# Editing a minibinder against anti-sigma F factor antagonist

The target is the anti-sigma F factor antagonist from Eubacteriales.

Target sequence: MLQSIRDGDRLIVRIDGELDHFCAQSVRRDLDALLLDRSIRTLILDFSSLTFMDSSGIGVVLGRYRLLRDRGGHVAIVGMNPHIARLFHMSGLDRIIRQLDKHQEAQA

Starting binder: SKKEMILIIAPGSSGNEKTLFQVFLLDEKTGDFEEKPFDSIDKVIDYLKKVAEEKNSKELKEAIKELEERKEEIIKDFYNYLVELN

Here is the predicted structure of the unmutated complex.
């Protein structure tokens, strides 16, 4: 389930539960619907309530990275648990997607 | 020094197509984005060699060298990660 807050050209989306191959397509669809508003330049994905993610979630993140990049924007992530953060590091996605902590989220 | 190719290799998912490796390629120049599953690192390397030639990509050629040198370590890390999830 997605919950979103708009702040200027920033969209903050919290994803609850799991982000895996069963739900990845619906999450992609819901994010793309929110991003139809091309004035959004920054997508912040709040993973603080996300308990599990697999490579399907990598695809969701990287696909949104491409979409925002094409309009001159960017994607950042906040609130990864240690297992999801390890997935990001093992895959190399941490070199491409900015990871925020609680102080950096307030500043983003 | 802008990179033209982004390569992401992730542990596989538990979907209908079980794989140890899920490969994502983003061509920053064209916007082309590919997702492909593989069941072995050697198949990943073979695929990347084809793309590196097609795109004349220095980044992919360097990544392929690293994968060939470190493939046993990468396989072990991915298996350990997947085991820890269960």
């Amino acid at each position: 389930m997605l919950q979103s807050i708009r702040d200027g050209d920033r969209l903050i989306v919290r994803i609850d539960g799991e982000l895996d191959h069963f739900c990845a397509q619906s999450v992609r669809r819901d994010l793309d619907a929110l991003l139809l508003d091309r004035s959004i330049r920054t997508l912040i994905l709040d993973f603080s309530s996300l308990t599990f993610m697999d490579s399907s979630g990598i695809g969701v993140v990287l696909g949104r990275y491409r979409l925002l990049r094409d309009r001159g924007g960017h994607v950042a992530i906040v609130g990864m648990n240690p297992h999801i953060a390890r997935l990001f590091h093992m895959s190399g996605l941490d070199r491409i997607i900015r990871q925020l902590d609680k102080h950096q989220e307030a500043q983003a | 020094s802008k990179k033209e190719m982004i390569l992401i290799i992730a542990p596989g998912s538990s979907g209908n197509e079980k794989t140890l490796f899920q490969v994502f390629l983003l061509d920053e120049k064209t916007g082309d984005f590919e997702e492909k599953p593989f069941d072995s690192i050697d198949k990943v390397i073979d695929y990347l060699k084809k793309v590196a030639e097609e795109k004349n990509s220095k980044e992919l050629k360097e990544a392929i060298k690293e994968l060939e040198e470190r493939k046993e370590e990468i396989i072990k890390d991915f298996y350990n990660y997947l085991v820890e999830l269960n």

All structures and binding effects described here are computed, and none has been measured.

## Candidate 1: F33Y+Y81Q

Q: In the starting binder, F33 rests on target L62, and helical Y81 on target R86, L87 and M90. My budget covers only improvements. Does F33Y+Y81Q qualify?

A: It doesn't; predicted binding goes down. Y33 adds target R66, but Q81 keeps only M90, and binder E84 loses its salt bridge to target R86. Losing the ring at 81 is the likelier cause, though neither edit is tested alone.

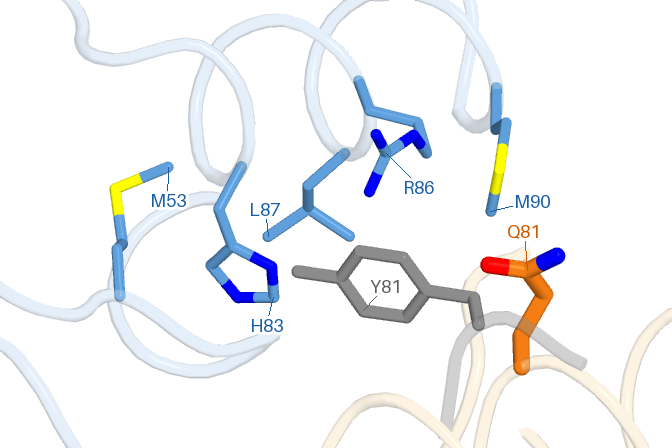
Y81Q beside target R86, L87 and M90, with the old side chain gray, the new one orange and target residues blue. These views use one predicted model apiece and draw its polar contacts as dashes; the description keeps to bonds found in a majority of the models.

## Candidate 2: F24L+F33M

Q: On neighboring binder strands, F24 covers target S55, I58, G59 and L62, and F33 meets L62. Is my colleague right that F24L+F33M weakens binding?

A: No, predicted binding is comparable, and the start remains the running best. L24 keeps target I58 and L62, while M33 touches L62 and G63. Other hydrophobic side chains seem able to stand in for these rings.

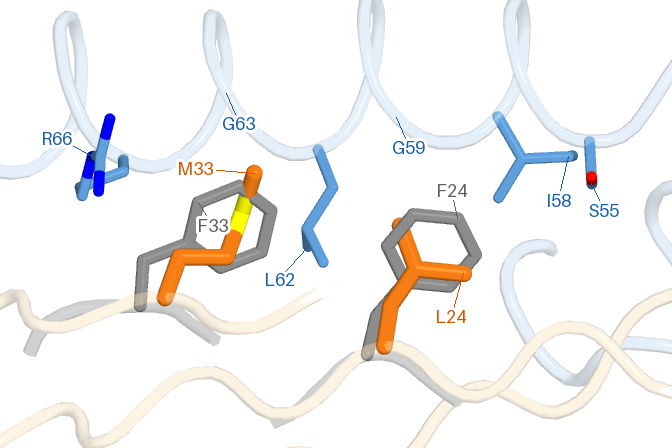
F24L+F33M with target S55, I58, G59, L62 and G63.

## Candidate 3: A10Q+P11W

Q: On the binder's first strand, A10 grazes target S55, I58 and S91, and P11 lies against target L87. Does A10Q+P11W leave binding increased, decreased or unchanged?

A: Greatly decreased, by prediction. The binder cannot be placed reliably, so its new contacts are unknown. The larger side chains may not fit here.

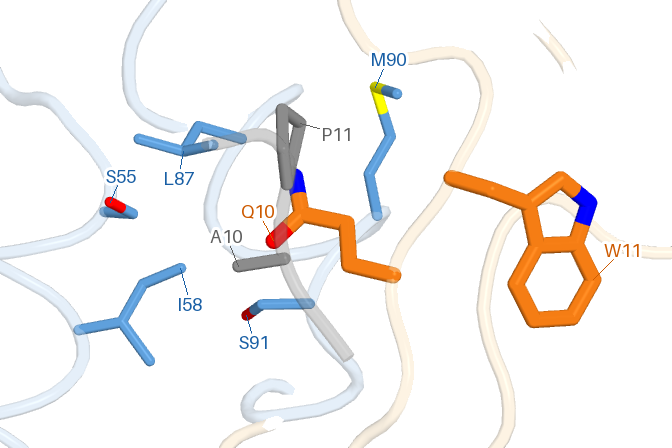
A10Q+P11W with target S55, I58, L87, M90 and S91.

## Candidate 4: S13P+F33L

Q: Binder loop residue S13 skims target D54, S55 and S56, while F33 contacts target L62. If I pay only for stronger binding, does S13P+F33L qualify?

A: It qualifies; predicted binding goes up, and both edits enter the running best. Their own contacts stay the same, but binder P11 and S14 gain backbone hydrogen bonds to target S55 and H21 respectively, and S14 settles against target F52. Proline may stiffen the loop in a useful shape, although F33L could also contribute.

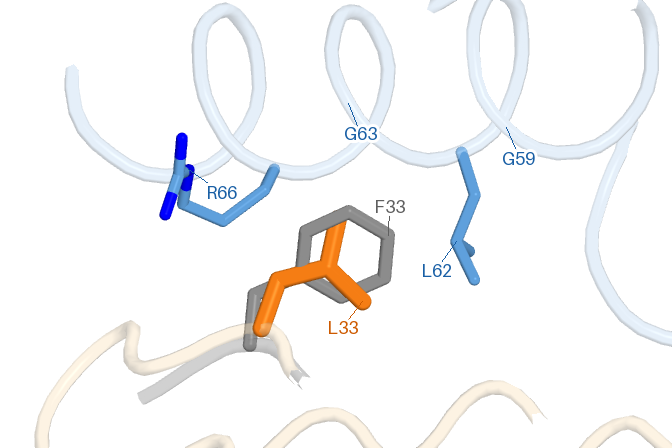
F33L with target G59, L62, G63 and R66.

## Candidate 5: I8Y+A10I

Q: Binder strand residue I8 nestles among target L62, S91, G92, L93 and I96, and A10 brushes target S55, I58 and S91. My colleague expects I8Y+A10I to bind more poorly than the running best. Do you agree?

A: Yes, predicted binding is far poorer, and no dependable bound arrangement emerges. As with A10Q+P11W, added bulk on this strand may crowd the interface.

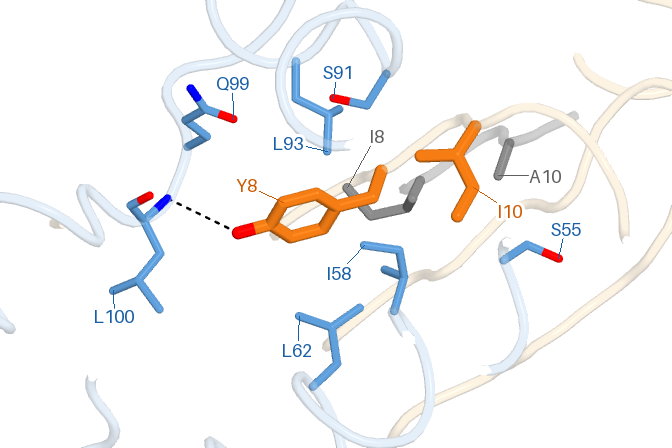
I8Y+A10I with target S55, I58, L62, S91 and L93.

## Candidate 6: I6Y+L26W

Q: Binder strand residues I6 and L26 both touch target Y65, with I6 also on target I96 and L26 on target R66. How would you classify the effect of I6Y+L26W?

A: Essentially unchanged in the prediction, so neither edit is kept. Y6 meets target R95 and I96, and W26 spans Y65, R66, R69 and I96. Costs may offset this wider coverage: binder K3 nears the like-charged target R95, and binder S14 loses its bond to target H21.

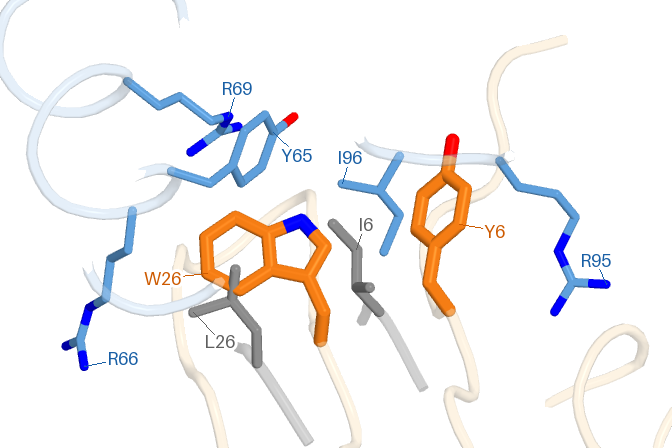
I6Y+L26W with target Y65, R66, R69, R95 and I96.

## Candidate 7: S14R+K58E

Q: Binder S14 hydrogen-bonds to target H21 and D54 and touches F52, while binder K58, on a helix, makes no lasting target contact. Does S14R+K58E merit a budget reserved for improvements?

A: It does; predicted binding rises, and both edits join the running best. R14 forms salt bridges with target E18 and D20 while retaining F52 and a backbone hydrogen bond to D54. A long, positive side chain suits this acidic loop region and probably explains the gain, though K58E is not tested separately.

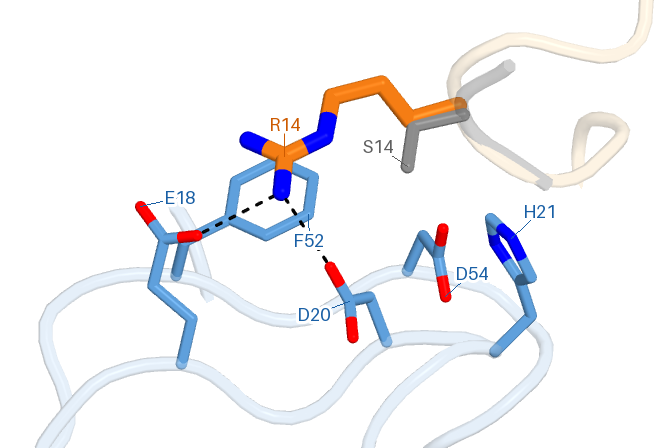
S14R with target E18, D20, H21, F52 and D54.

## Candidate 8: F24E+L26D

Q: On the binder's second strand, F24 covers target S55, I58, G59 and L62, and L26 meets target Y65 and R66. Is F24E+L26D a step down, as my colleague thinks?

A: Yes, modelled binding is weaker. D26 makes salt bridges to target R66 and R69 but leaves Y65, and E24 retains only L62. The new charge pairs apparently cannot repay the lost hydrophobic packing on this target helix.

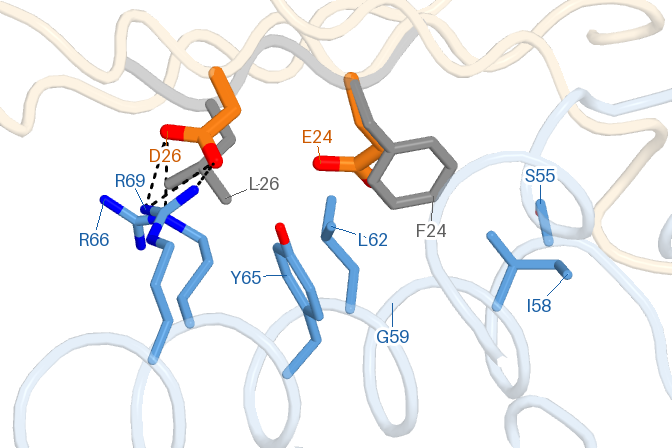
F24E+L26D with target I58, L62, Y65, R66 and R69.

## Candidate 9: R14N+L26V

Q: Binder R14 engages target E18, D20, F52 and D54, and L26 leans on target Y65 and R66. Is binding increased, decreased or unchanged by R14N+L26V?

A: Sharply decreased, as computed. N14 only grazes target D54, and V26 keeps R66 without Y65. Both shorter side chains lose reach, and the missing salt bridges are probably a major cost.

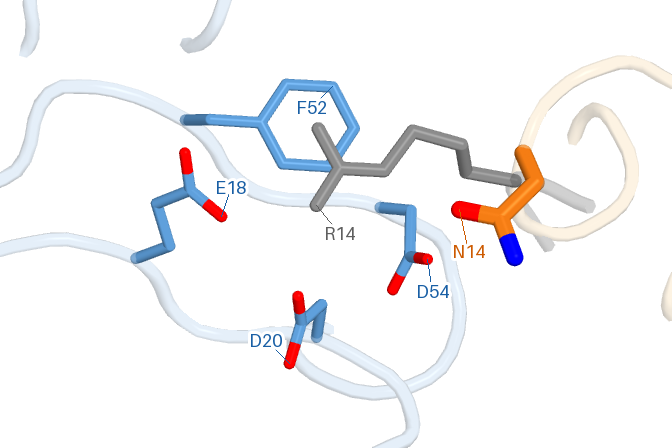
R14N with target E18, D20, F52 and D54.

## Candidate 10: R14V+L85R

Q: Binder R14 pairs with target E18 and D20 and shares target F52 with the binder's helical L85. I can fund only gains. Does R14V+L85R qualify?

A: It doesn't; expected binding falls. Both new residues touch target F52, and R85 adds H83. Valine cannot pair with the acids, and an arginine at 85 does not appear to compensate.

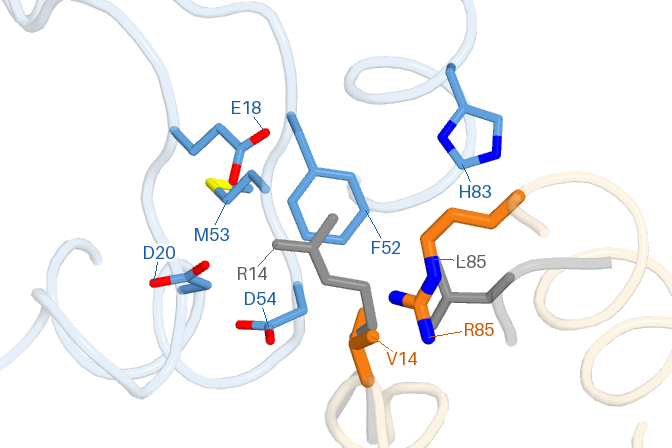
R14V+L85R with target E18, D20, F52 and H83.

## Candidate 11: A10V+R14W

Q: Binder A10 lightly meets target S55, I58 and S91, while R14 bridges to target E18 and D20. My colleague suspects A10V+R14W binds more poorly. Is that so?

A: Yes, the prediction supports your colleague. V10 presses against target S55, L87 and S91, and W14 preserves the F52 and D54 contacts. The extra packing seems too little to replace the salt bridges and binder P11's lost contact with target L87.

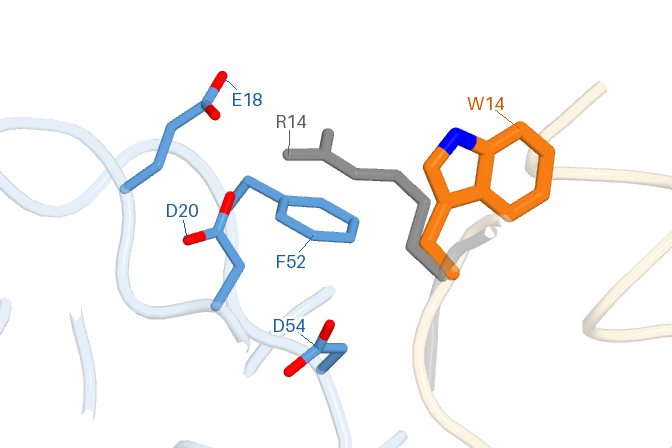
R14W with target E18, D20, F52 and D54.

## Candidate 12: P13S+R14S

Q: In the binder loop, P13 skims target D54, S55 and S56, and R14 engages target E18, D20, F52 and D54. How would you classify binding after P13S+R14S?

A: Greatly decreased in the model. With the starting loop sequence restored, S13 makes a backbone hydrogen bond to target S55, and S14 hydrogen-bonds to target H21. These seem poor substitutes for the salt bridges and F52 packing, and the loop may also be more flexible.

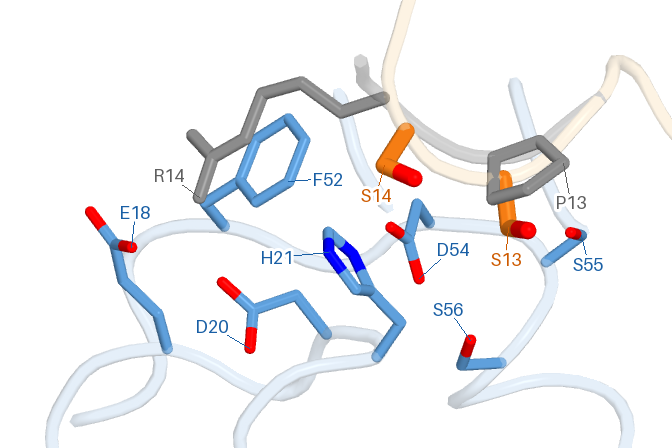
P13S+R14S with target E18, D20, H21, F52 and S55.

## Candidate 13: R14D+Y81A

Q: Binder R14 pairs with target E18 and D20, and Y81 now lies on target H83, R86 and M90. Does R14D+Y81A qualify as an improvement worth buying?

A: It doesn't; predicted binding drops steeply. D14 has no stable target contact, plausibly because the acidic patch repels it. A81 reaches only target M90, which probably compounds the loss.

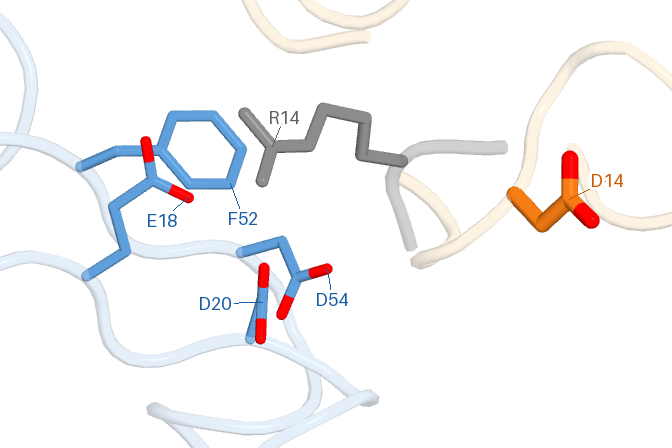
R14D with target E18, D20, F52 and D54.

## Candidate 14: I8E+L33V

Q: Binder I8 sits against target S91, L93 and I96, and L33 against target L62 and R66. Is my colleague right that I8E+L33V trails the running best?

A: Yes, by a wide predicted margin. E8 touches target G92 and L93 and hydrogen-bonds to the L93 backbone but loses I96, while V33 loses L62. Placing a charge in this largely nonpolar site probably costs more than the hydrogen bond returns.

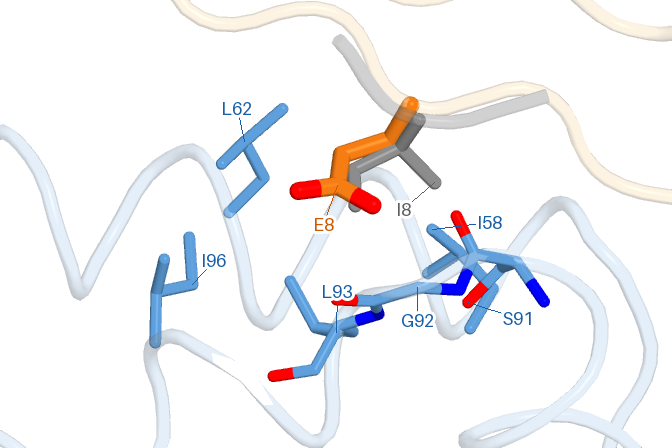
I8E with target S91, G92, L93 and I96.

## Candidate 15: F24E+Y81A

Q: Binder F24 covers target S55, I58, G59 and L62, and Y81 covers target H83, R86 and M90. Does F24E+Y81A raise binding, lower it or leave it alone?

A: It lowers predicted binding. E24 keeps only target L62, and A81 only M90. Removing the rings likely leaves both helical patches poorly covered, though their shares of the loss cannot be separated.

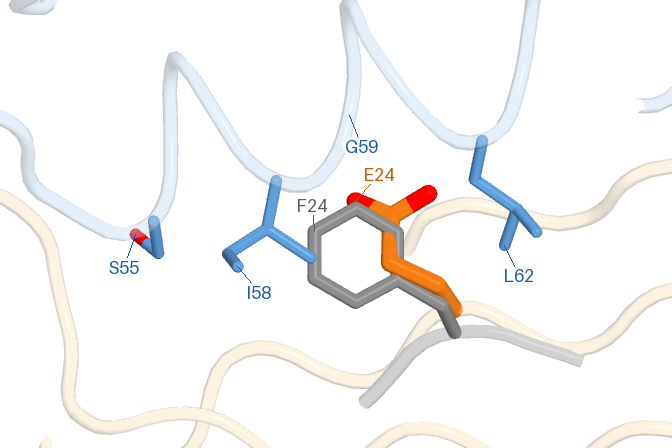
F24E with target S55, I58, G59 and L62.

## Candidate 16: R14Y+E28Y

Q: Binder R14 pairs with target E18 and D20. In another binder loop, E28 hydrogen-bonds to target Y65 and pairs with R69. Does R14Y+E28Y make my shortlist of improvements?

A: It doesn't; computed binding declines. Y14 lies against target F52 and D54, while Y28 keeps a hydrogen bond to Y65 and rests on Y65 and R69. Aromatic packing apparently falls short of the salt bridges it replaces.

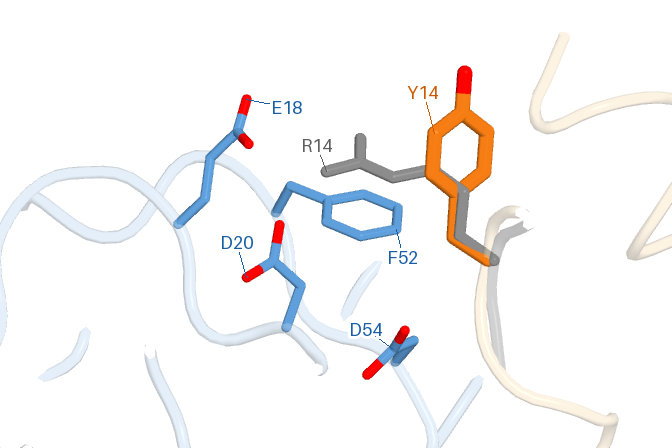
R14Y with target E18, D20, F52 and D54.

## Candidate 17: R14W+Y81I

Q: Binder R14 engages target E18, D20, F52 and D54, and Y81 meets target H83, R86 and M90. My colleague thinks R14W+Y81I weakens binding. What is your opinion?

A: Predicted binding is indeed much weaker. W14 touches target F52 and D54 without any salt bridge, and I81 retains only M90. The drop exceeds that of A10V+R14W, suggesting that Y81 matters, although V10 may have helped that candidate.

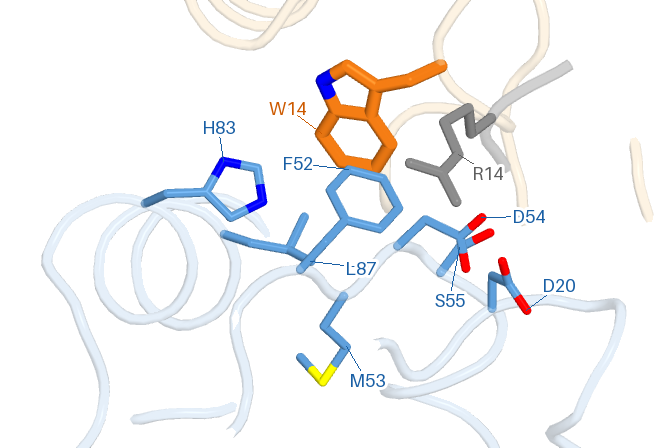
R14W with target D20, F52, M53 and D54.

## The overall best: S13P+S14R+F33L+K58E

Candidate 7 is the overall best, with a confidently modelled interface and far better predicted binding than the start.

Final binder: SKKEMILIIAPGPRGNEKTLFQVFLLDEKTGDLEEKPFDSIDKVIDYLKKVAEEKNSEELKEAIKELEERKEEIIKDFYNYLVELN

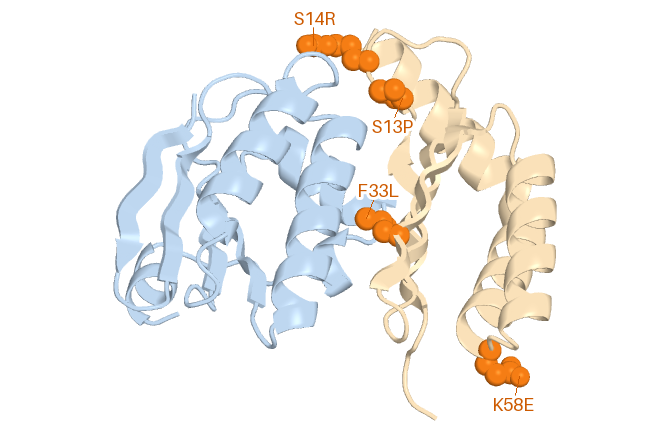
The whole final complex, with the target pale blue, the binder pale orange and side chains that differ from the start as orange spheres.

## What this target wants from a binder

The predictions favor arginine at binder position 14, where it reaches target E18 and D20 while lying against F52. Every candidate that replaces it does worse, although each also carries another edit. Proline at 13 may help shape this loop.

On the binder strands, they favor hydrophobic side chains: I8 against target L93 and I96, F24 against target I58 and L62, I6 and L26 around target Y65, and L33 on target L62. Positions 6, 24, 26 and 33 tolerate some hydrophobic or aromatic swaps. On the binder helix, they favor Y81 across target H83, R86 and M90, with binder F78 also on M90 and L85 on target F52. The final model also pairs binder E28 and E84 with target R69 and R86, respectively.

The predictions argue against much added bulk around binder positions 8, 10 and 11, acidic residues at 8, 14 or 24, smaller side chains at 81, and trading salt bridges for extra packing.